The target is a DUF2381 family protein from Corallococcus.

Target sequence: MRSPLLLLGSLLLLTPACGVDDIAITQRTPVESILMTATESHSERRVHIVARAKPDTEAKLSLLSIHFNAQPNWLQSESGGSEVLPWFRVRLVDERDGQVVQERSTVVEDVASPETLDLGPAVNTEDEVALFEGTYRIEFDRQGPPSGGTVHVLWGAVTEVQTDGDHPERVEVLMTKPSGASAP

Starting minibinder: NEYLRYKIRRVEEEIEEYEELYEKIYNVNVGGKARKMKFVILRVISLAIAILELRLYGLKEALRRSQ

Backbone model:
């Protein structure tokens, strides 16, 4: 009789994976640049997400999350050299219920690798649904002294949607900006 | 500017490494309790890539301004 460890090892190798795994679908918005001055110190953007089963399928969504990322950087004015650095605030709002999901702040720094602020998850549903639709507003505020330089904000959003089965073609995930992007 | 081009290449390589890791983990078949852990890990990787994309964009803009 072969040793019990060999039998256990053989059994593990011979057992098939149980069931069909869920599929993850990832979408990212393109990076957008926003310029904020002392007088243009507030800016807003929206992301609309639709995740749904395609017609004629029984697919369900089992998990959905969305994260927003914002990176402020300082662009000195042409007079240069003596500017007091402002404060940057970002707020994430779920427009379905008007709740502020998260708020983050930092002092804007003139560095090669600026800090990236992560906000989320904006959505975290574990209930199975055939459709999710929502709009999220990200608000950018430049605060503090009205120095002549510019806060250069880079931002984007990423979503991950989990669905049952191994047929990603049965589910659509779209992230769009309603009514076009707001001007900076 | 050789420094900015170097940093851009390093960020691009890091993104590629995370994308490869994502694919490897995505293709692991798991069930039960390990399934949630797998998707948490995939979400963390997706977030890391998103943050690196911001950094890459910023470096490319800095290079454009330096020319």

Every structure and outcome here comes from computation, with nothing measured at the bench.

## Candidate 1: K38->Q

Q: The binder's K38, in helix 2, has no consistent contact with the target. If the starting design acquires K38->Q, which way does binding move?

A: Probably nowhere: predicted binding stays about level. The glutamine rests against the target's L12, but that contact brings no clear benefit, so the starting design stays.

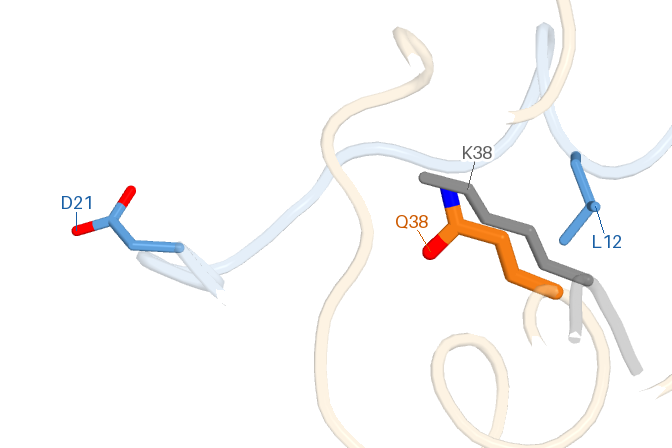
K38->Q near target residues L12 and D21, with the old side chain in gray, the new one in orange and the target's residues in blue. Only one of the repeated predictions is pictured each time, with dashes for its possible hydrogen bonds; the description keeps to bonds found in a majority of the models.

## Candidate 2: L42->P

Q: The binder's L42, in helix 2, only grazes the target's A24 and E160. What happens to binding with L42->P?

A: Predicted binding decreases, and the change is dropped. The binder can no longer be placed reliably on the target. Proline lacks the backbone hydrogen that a helix needs for its hydrogen bonds, so a distorted helix 2 is a likelier cause than the loss of those faint contacts.

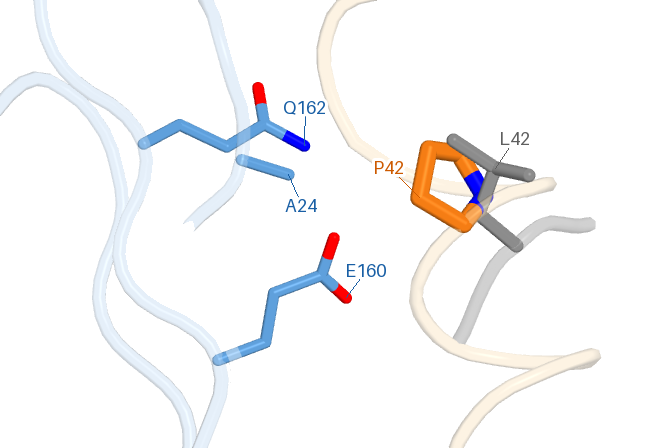
L42->P, shown with the target's A24, E160 and Q162.

## Candidate 3: R43->F

Q: Next along the binder, R43 lies against the target's S65. Is binding increased, decreased or unchanged by R43->F?

A: Decreased, in the prediction, so the starting design stands. No dependable bound structure emerges from which to read new contacts. One possibility is that a rigid, bulky ring fits poorly into this largely polar patch of the target.

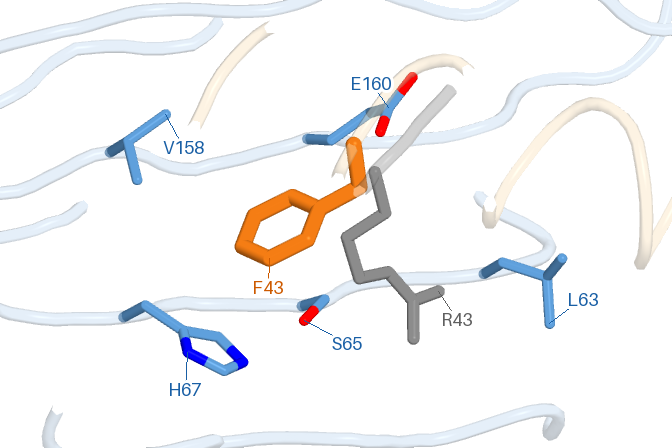
R43->F among target residues L63, S65, H67, V158 and E160.

## Candidate 4: I25->V and I51->M

Q: The binder's I25, in helix 1, has no regular partner on the target, while its I51, in helix 2, touches the target's T116. How do I25->V and I51->M together affect the favorability of binding?

A: It is predicted to go up, and this becomes the best design so far. V25 still has no lasting contact, M51 still meets T116, and the binder's Y57 loses touch with the target's S33. These contacts don't explain the gain. Flexible methionine may settle more comfortably against the surface, but neither change can be credited alone.

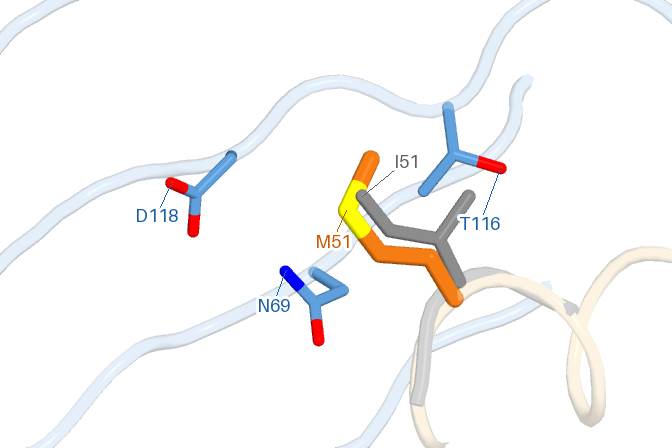
I51->M beside the target's N69, T116 and D118.

## Candidate 5: L4->D

Q: Near the start of helix 1, the binder's L4 brushes the target's A112. Would L4->D be a gain or a loss for binding?

A: A predicted loss, so leucine stays. The aspartate finds no stable partner on the target. So light a contact hardly explains the result, though a charge in place of a greasy side chain might disturb how the binder's own helices fit together.

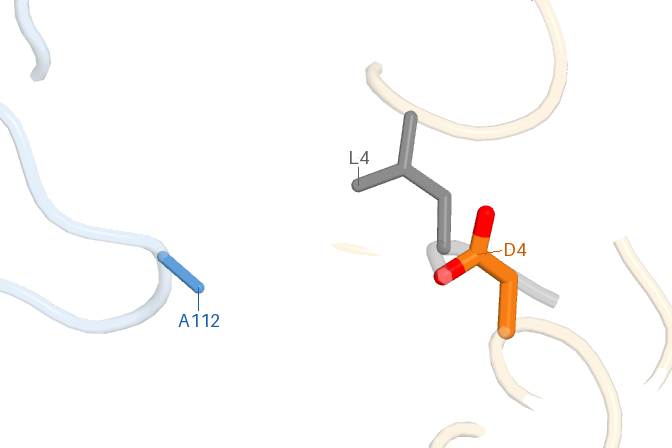
L4->D, shown with the target's A112.

## Candidate 6: Y22->L and G31->A

Q: The binder's Y22, in helix 1, hydrogen bonds to the target's T26 and E160. In the binder's loop, G31 just reaches the target's C18. True or false: Y22->L with G31->A would boost affinity.

A: False; predicted affinity falls sharply, and both changes are discarded. The complex has no trustworthy arrangement. Leucine lacks tyrosine's hydroxyl and cannot make those hydrogen bonds, while alanine may restrict a loop shape that glycine allows. Either change, or both, could be responsible.

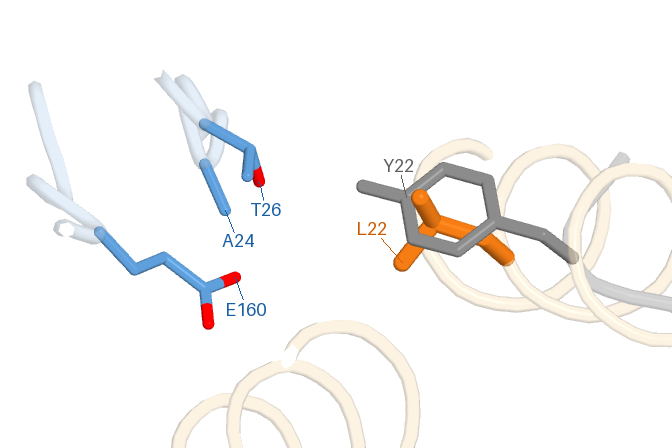
Y22->L beside target residues A24, T26 and E160.

## Candidate 7: R55->A

Q: In helix 2, the binder's R55 forms a hydrogen bond with the target's S113. Suppose the best design so far takes on R55->A: where does binding go?

A: Steeply downward, the prediction says, so arginine is kept. The binder's position on the target becomes uncertain. Alanine has neither the reach nor the polar group to engage the loop carrying S113, which suggests that arginine helps secure this end of the helix.

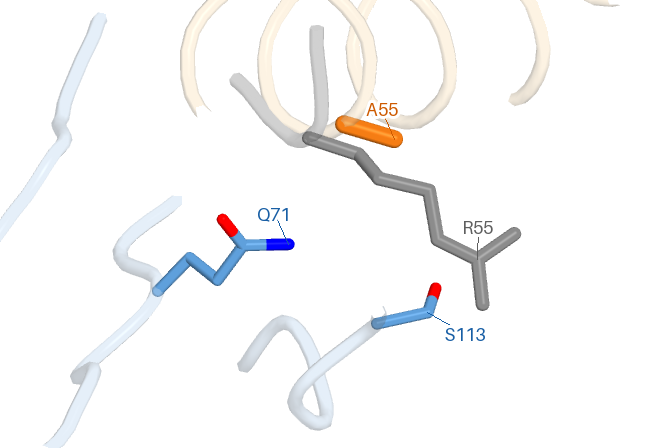
R55->A, shown with the target's Q71 and S113.

## Candidate 8: E53->L

Q: The binder's E53, also in helix 2, makes a salt bridge with the target's R28. What does introducing E53->L do to binding?

A: Modelled binding decreases, and the change is set aside. Leucine makes only glancing contact with the target's R28 and V31. In this design, that little nonpolar contact apparently fails to make up for the lost pairing of opposite charges.

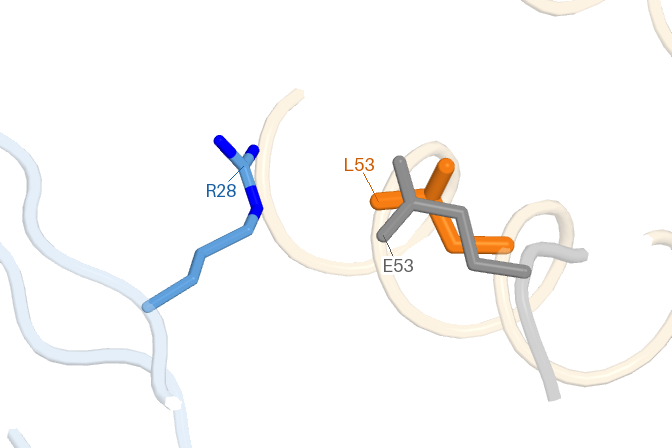
E53->L next to the target's R28.

## Candidate 9: V30->K and F39->L

Q: The binder's loop residue V30 skims the target's D21, and its F39, in helix 2, leans on the target's Q162. Do V30->K and F39->L leave binding increased, decreased or unchanged?

A: Essentially unchanged, as computed, and neither is carried forward. K30 lies along the target's L12, T15 and A17, hydrogen bonding to T15 and to the backbone of T15 and P16. L39 touches the target's D22 and Q162, while the binder's Y22 loses its hydrogen bond to the target's E160. Gains and losses may cancel, a reminder that extra contacts need not make a better design.

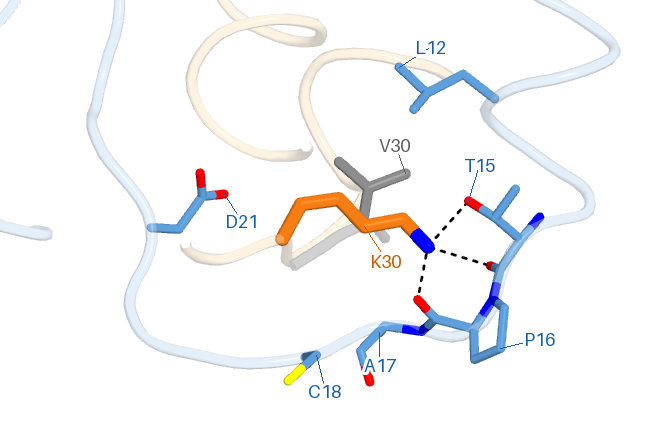
V30->K with target residues L12, T15, P16, A17, C18 and D21.

## Candidate 10: L47->V

Q: Midway along helix 2, the binder's L47 sits against the target's H67 and D118. How does L47->V affect the favorability of binding?

A: It goes up by a large predicted margin, making this the best design so far. V47 keeps H67 and gives up D118. Elsewhere, the binder's E14 gains a salt bridge to the target's R2, and the binder's R43 now touches H67 and hydrogen bonds to the target's N124. The shorter side chain plausibly lets the helix seat better, while taking a greasy group away from charged D118.

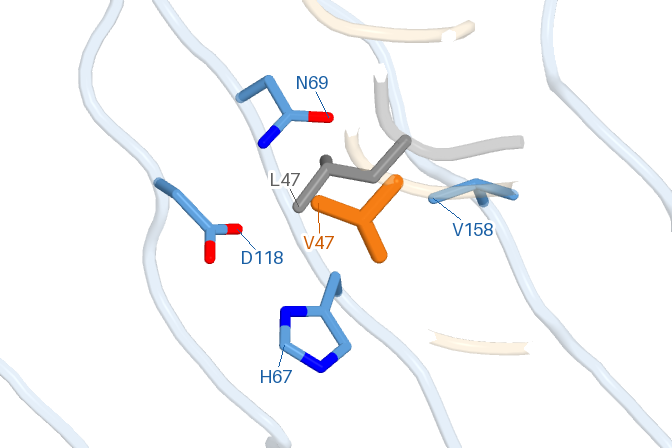
L47->V among the target's H67, N69, D118 and V158.

## Candidate 11: E53->K

Q: With valine now at position 47, the binder's E53 still forms its salt bridge to the target's R28. Is E53->K a gain or a loss?

A: A loss in predicted binding, so glutamate remains. Lysine puts a positive charge close to R28, probably turning attraction into repulsion. The effects also spread: the binder's E14 and Y18 lose contact with the target's R2, and its R43 loses the hydrogen bond to the target's N124.

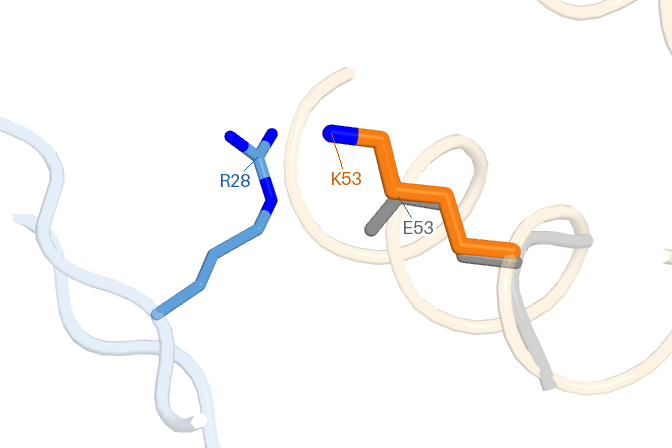
E53->K, shown with the target's R28.

## Candidate 12: R43->V

Q: The binder's R43 now contacts the target's S65 and H67 and hydrogen bonds to its N124. True or false: R43->V would raise affinity.

A: True, predicted affinity goes up, and this is the new best design so far. V43 nestles against the target's S65 and E160. The gain comes even though the binder's E14 loses its salt bridge to the target's R2 and its L59 leaves the target's S113. Phenylalanine fares worse here, albeit in the starting design, so compactness seems to matter more than greasiness alone.

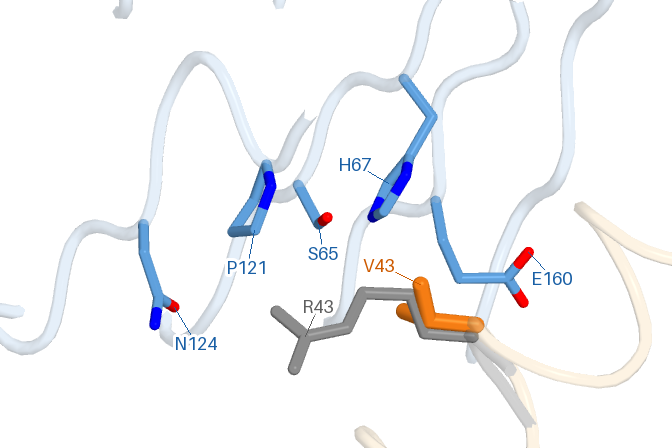
R43->V with target residues S65, H67, P121, N124 and E160.

## Candidate 13: E53->A

Q: In the best design so far, the binder's E53 only brushes the target's V31. If it undergoes E53->A, which direction does binding take?

A: Most likely neither; predicted binding is about flat, and the change is not kept. A53 lightly touches the target's R28 and V31. The binder's L54 picks up the target's Q71, while its R10 comes near the target's like-charged R2. Unlike in the leucine and lysine candidates, the salt bridge to R28 is already absent, so there may be little left to lose.

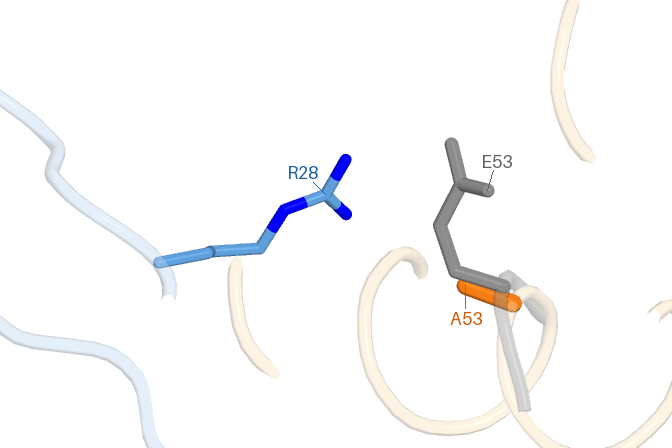
E53->A near the target's R28.

## Candidate 14: K60->E

Q: Toward the end of helix 2, the binder's K60 makes no persistent contact with the target. What happens to binding when K60->E reverses its charge?

A: Computed binding stays roughly put, and lysine is retained. E60 has no regular partner either. The binder's S46 gains a backbone hydrogen bond with the target's R28, and its V25 slips off the target's L12. Charge probably matters little this far from the target's surface.

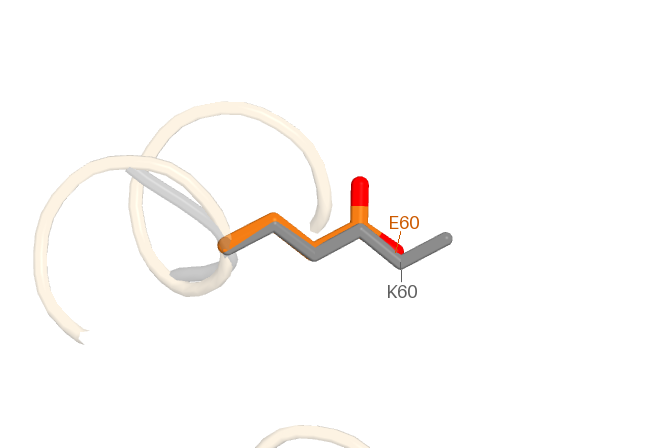
K60->E, with no target residue near enough to be drawn.

## Candidate 15: R35->K

Q: Early in helix 2, the binder's R35 rests on the target's V20 and forms a salt bridge with its D22. Would you class binding after R35->K as increased, decreased or unchanged?

A: About unchanged in the prediction, so arginine stays. K35 lies against D22 and preserves the salt bridge, suggesting that either positive side chain serves. The V20 contact goes, as do those from the binder's Y18 and L21 to the target's L5 and from its V25 to the target's L12, at no clear cost.

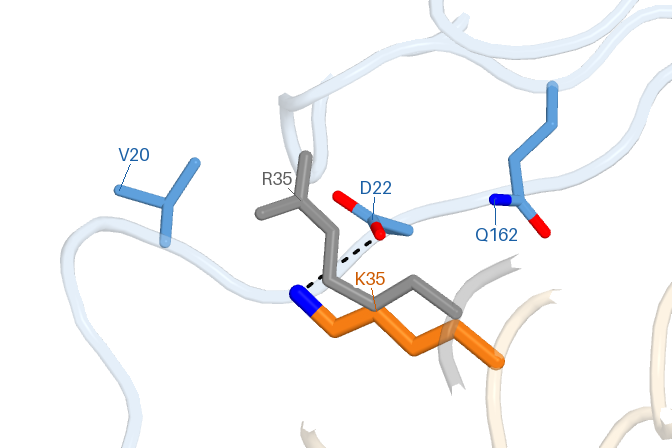
R35->K beside the target's V20, D22 and Q162.

## Candidate 16: A34->M

Q: The binder's A34, in helix 2, makes slight contact with the target's L12 and T15. How is the favorability of binding affected by A34->M?

A: It is predicted to be about the same, and the change is not adopted. Methionine finds no lasting contact, so its extra length seems to go unused. The binder's K36 and L59 gain contacts with the target's L63 and S113, respectively, while its Y18 and L21 leave the target's L5 and its V25 leaves L12. These shifts may offset each other.

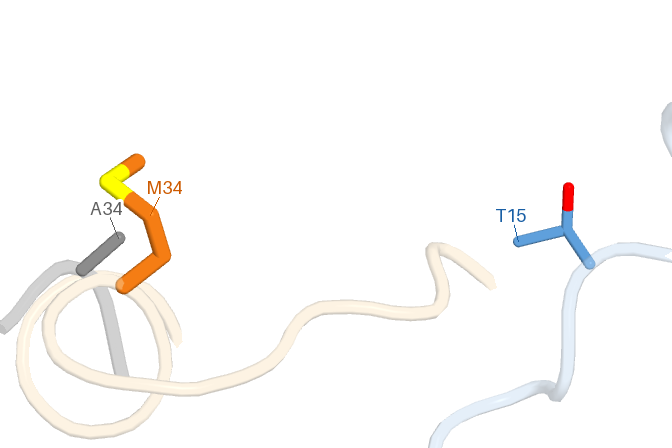
A34->M, shown with the target's T15.

## The final design

The best design overall is candidate 12, which carries I25->V, R43->V, L47->V and I51->M. It is predicted to bind far better than the starting design, and its interface is modelled with confidence.

Final sequence: NEYLRYKIRRVEEEIEEYEELYEKVYNVNVGGKARKMKFVILVVISVAIAMLELRLYGLKEALRRSQ

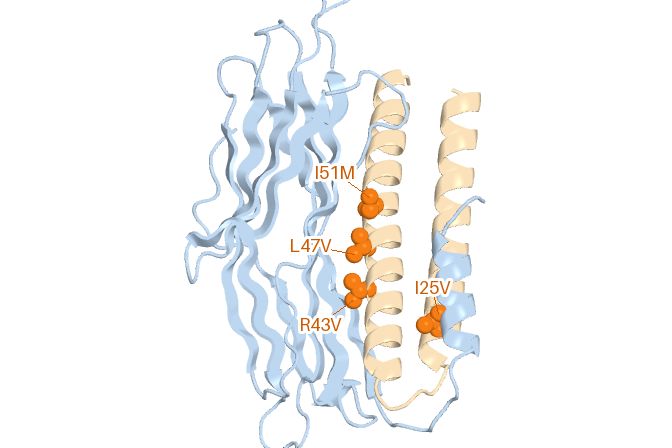
The whole final complex, with the target in pale blue, the binder in pale orange and the side chains that differ from the start as orange spheres.

## What this target wants

The predictions favor a binder that lays helix 2 across the target's strands, with compact side chains in the middle: valine at binder position 43 against the target's S65 and E160, and at 47 against its H67. Larger nonpolar residues flank them. The binder's F39 covers the target's L63 to S65 and E160 to Q162, while its M51, L54 and Y57 share a patch that includes the target's V31, N69, T116 and L154. The binder's L21, V25, I41, V44 and I45 meet leucines on the target's helix.

Among polar residues, the predictions favor keeping the binder's R55 by the target's S113, and probably its Y22, which joins its S46 in hydrogen bonding to the target's E160. Either arginine or lysine at binder position 35 pairs with the target's D22. Glutamate suits binder position 53, though alanine is tolerated once the salt bridge to the target's R28 is gone.

In the binder, the predictions argue against proline at 42, phenylalanine at 43, leucine or lysine at 53, aspartate at 4, alanine at 55, and Y22->L combined with G31->A.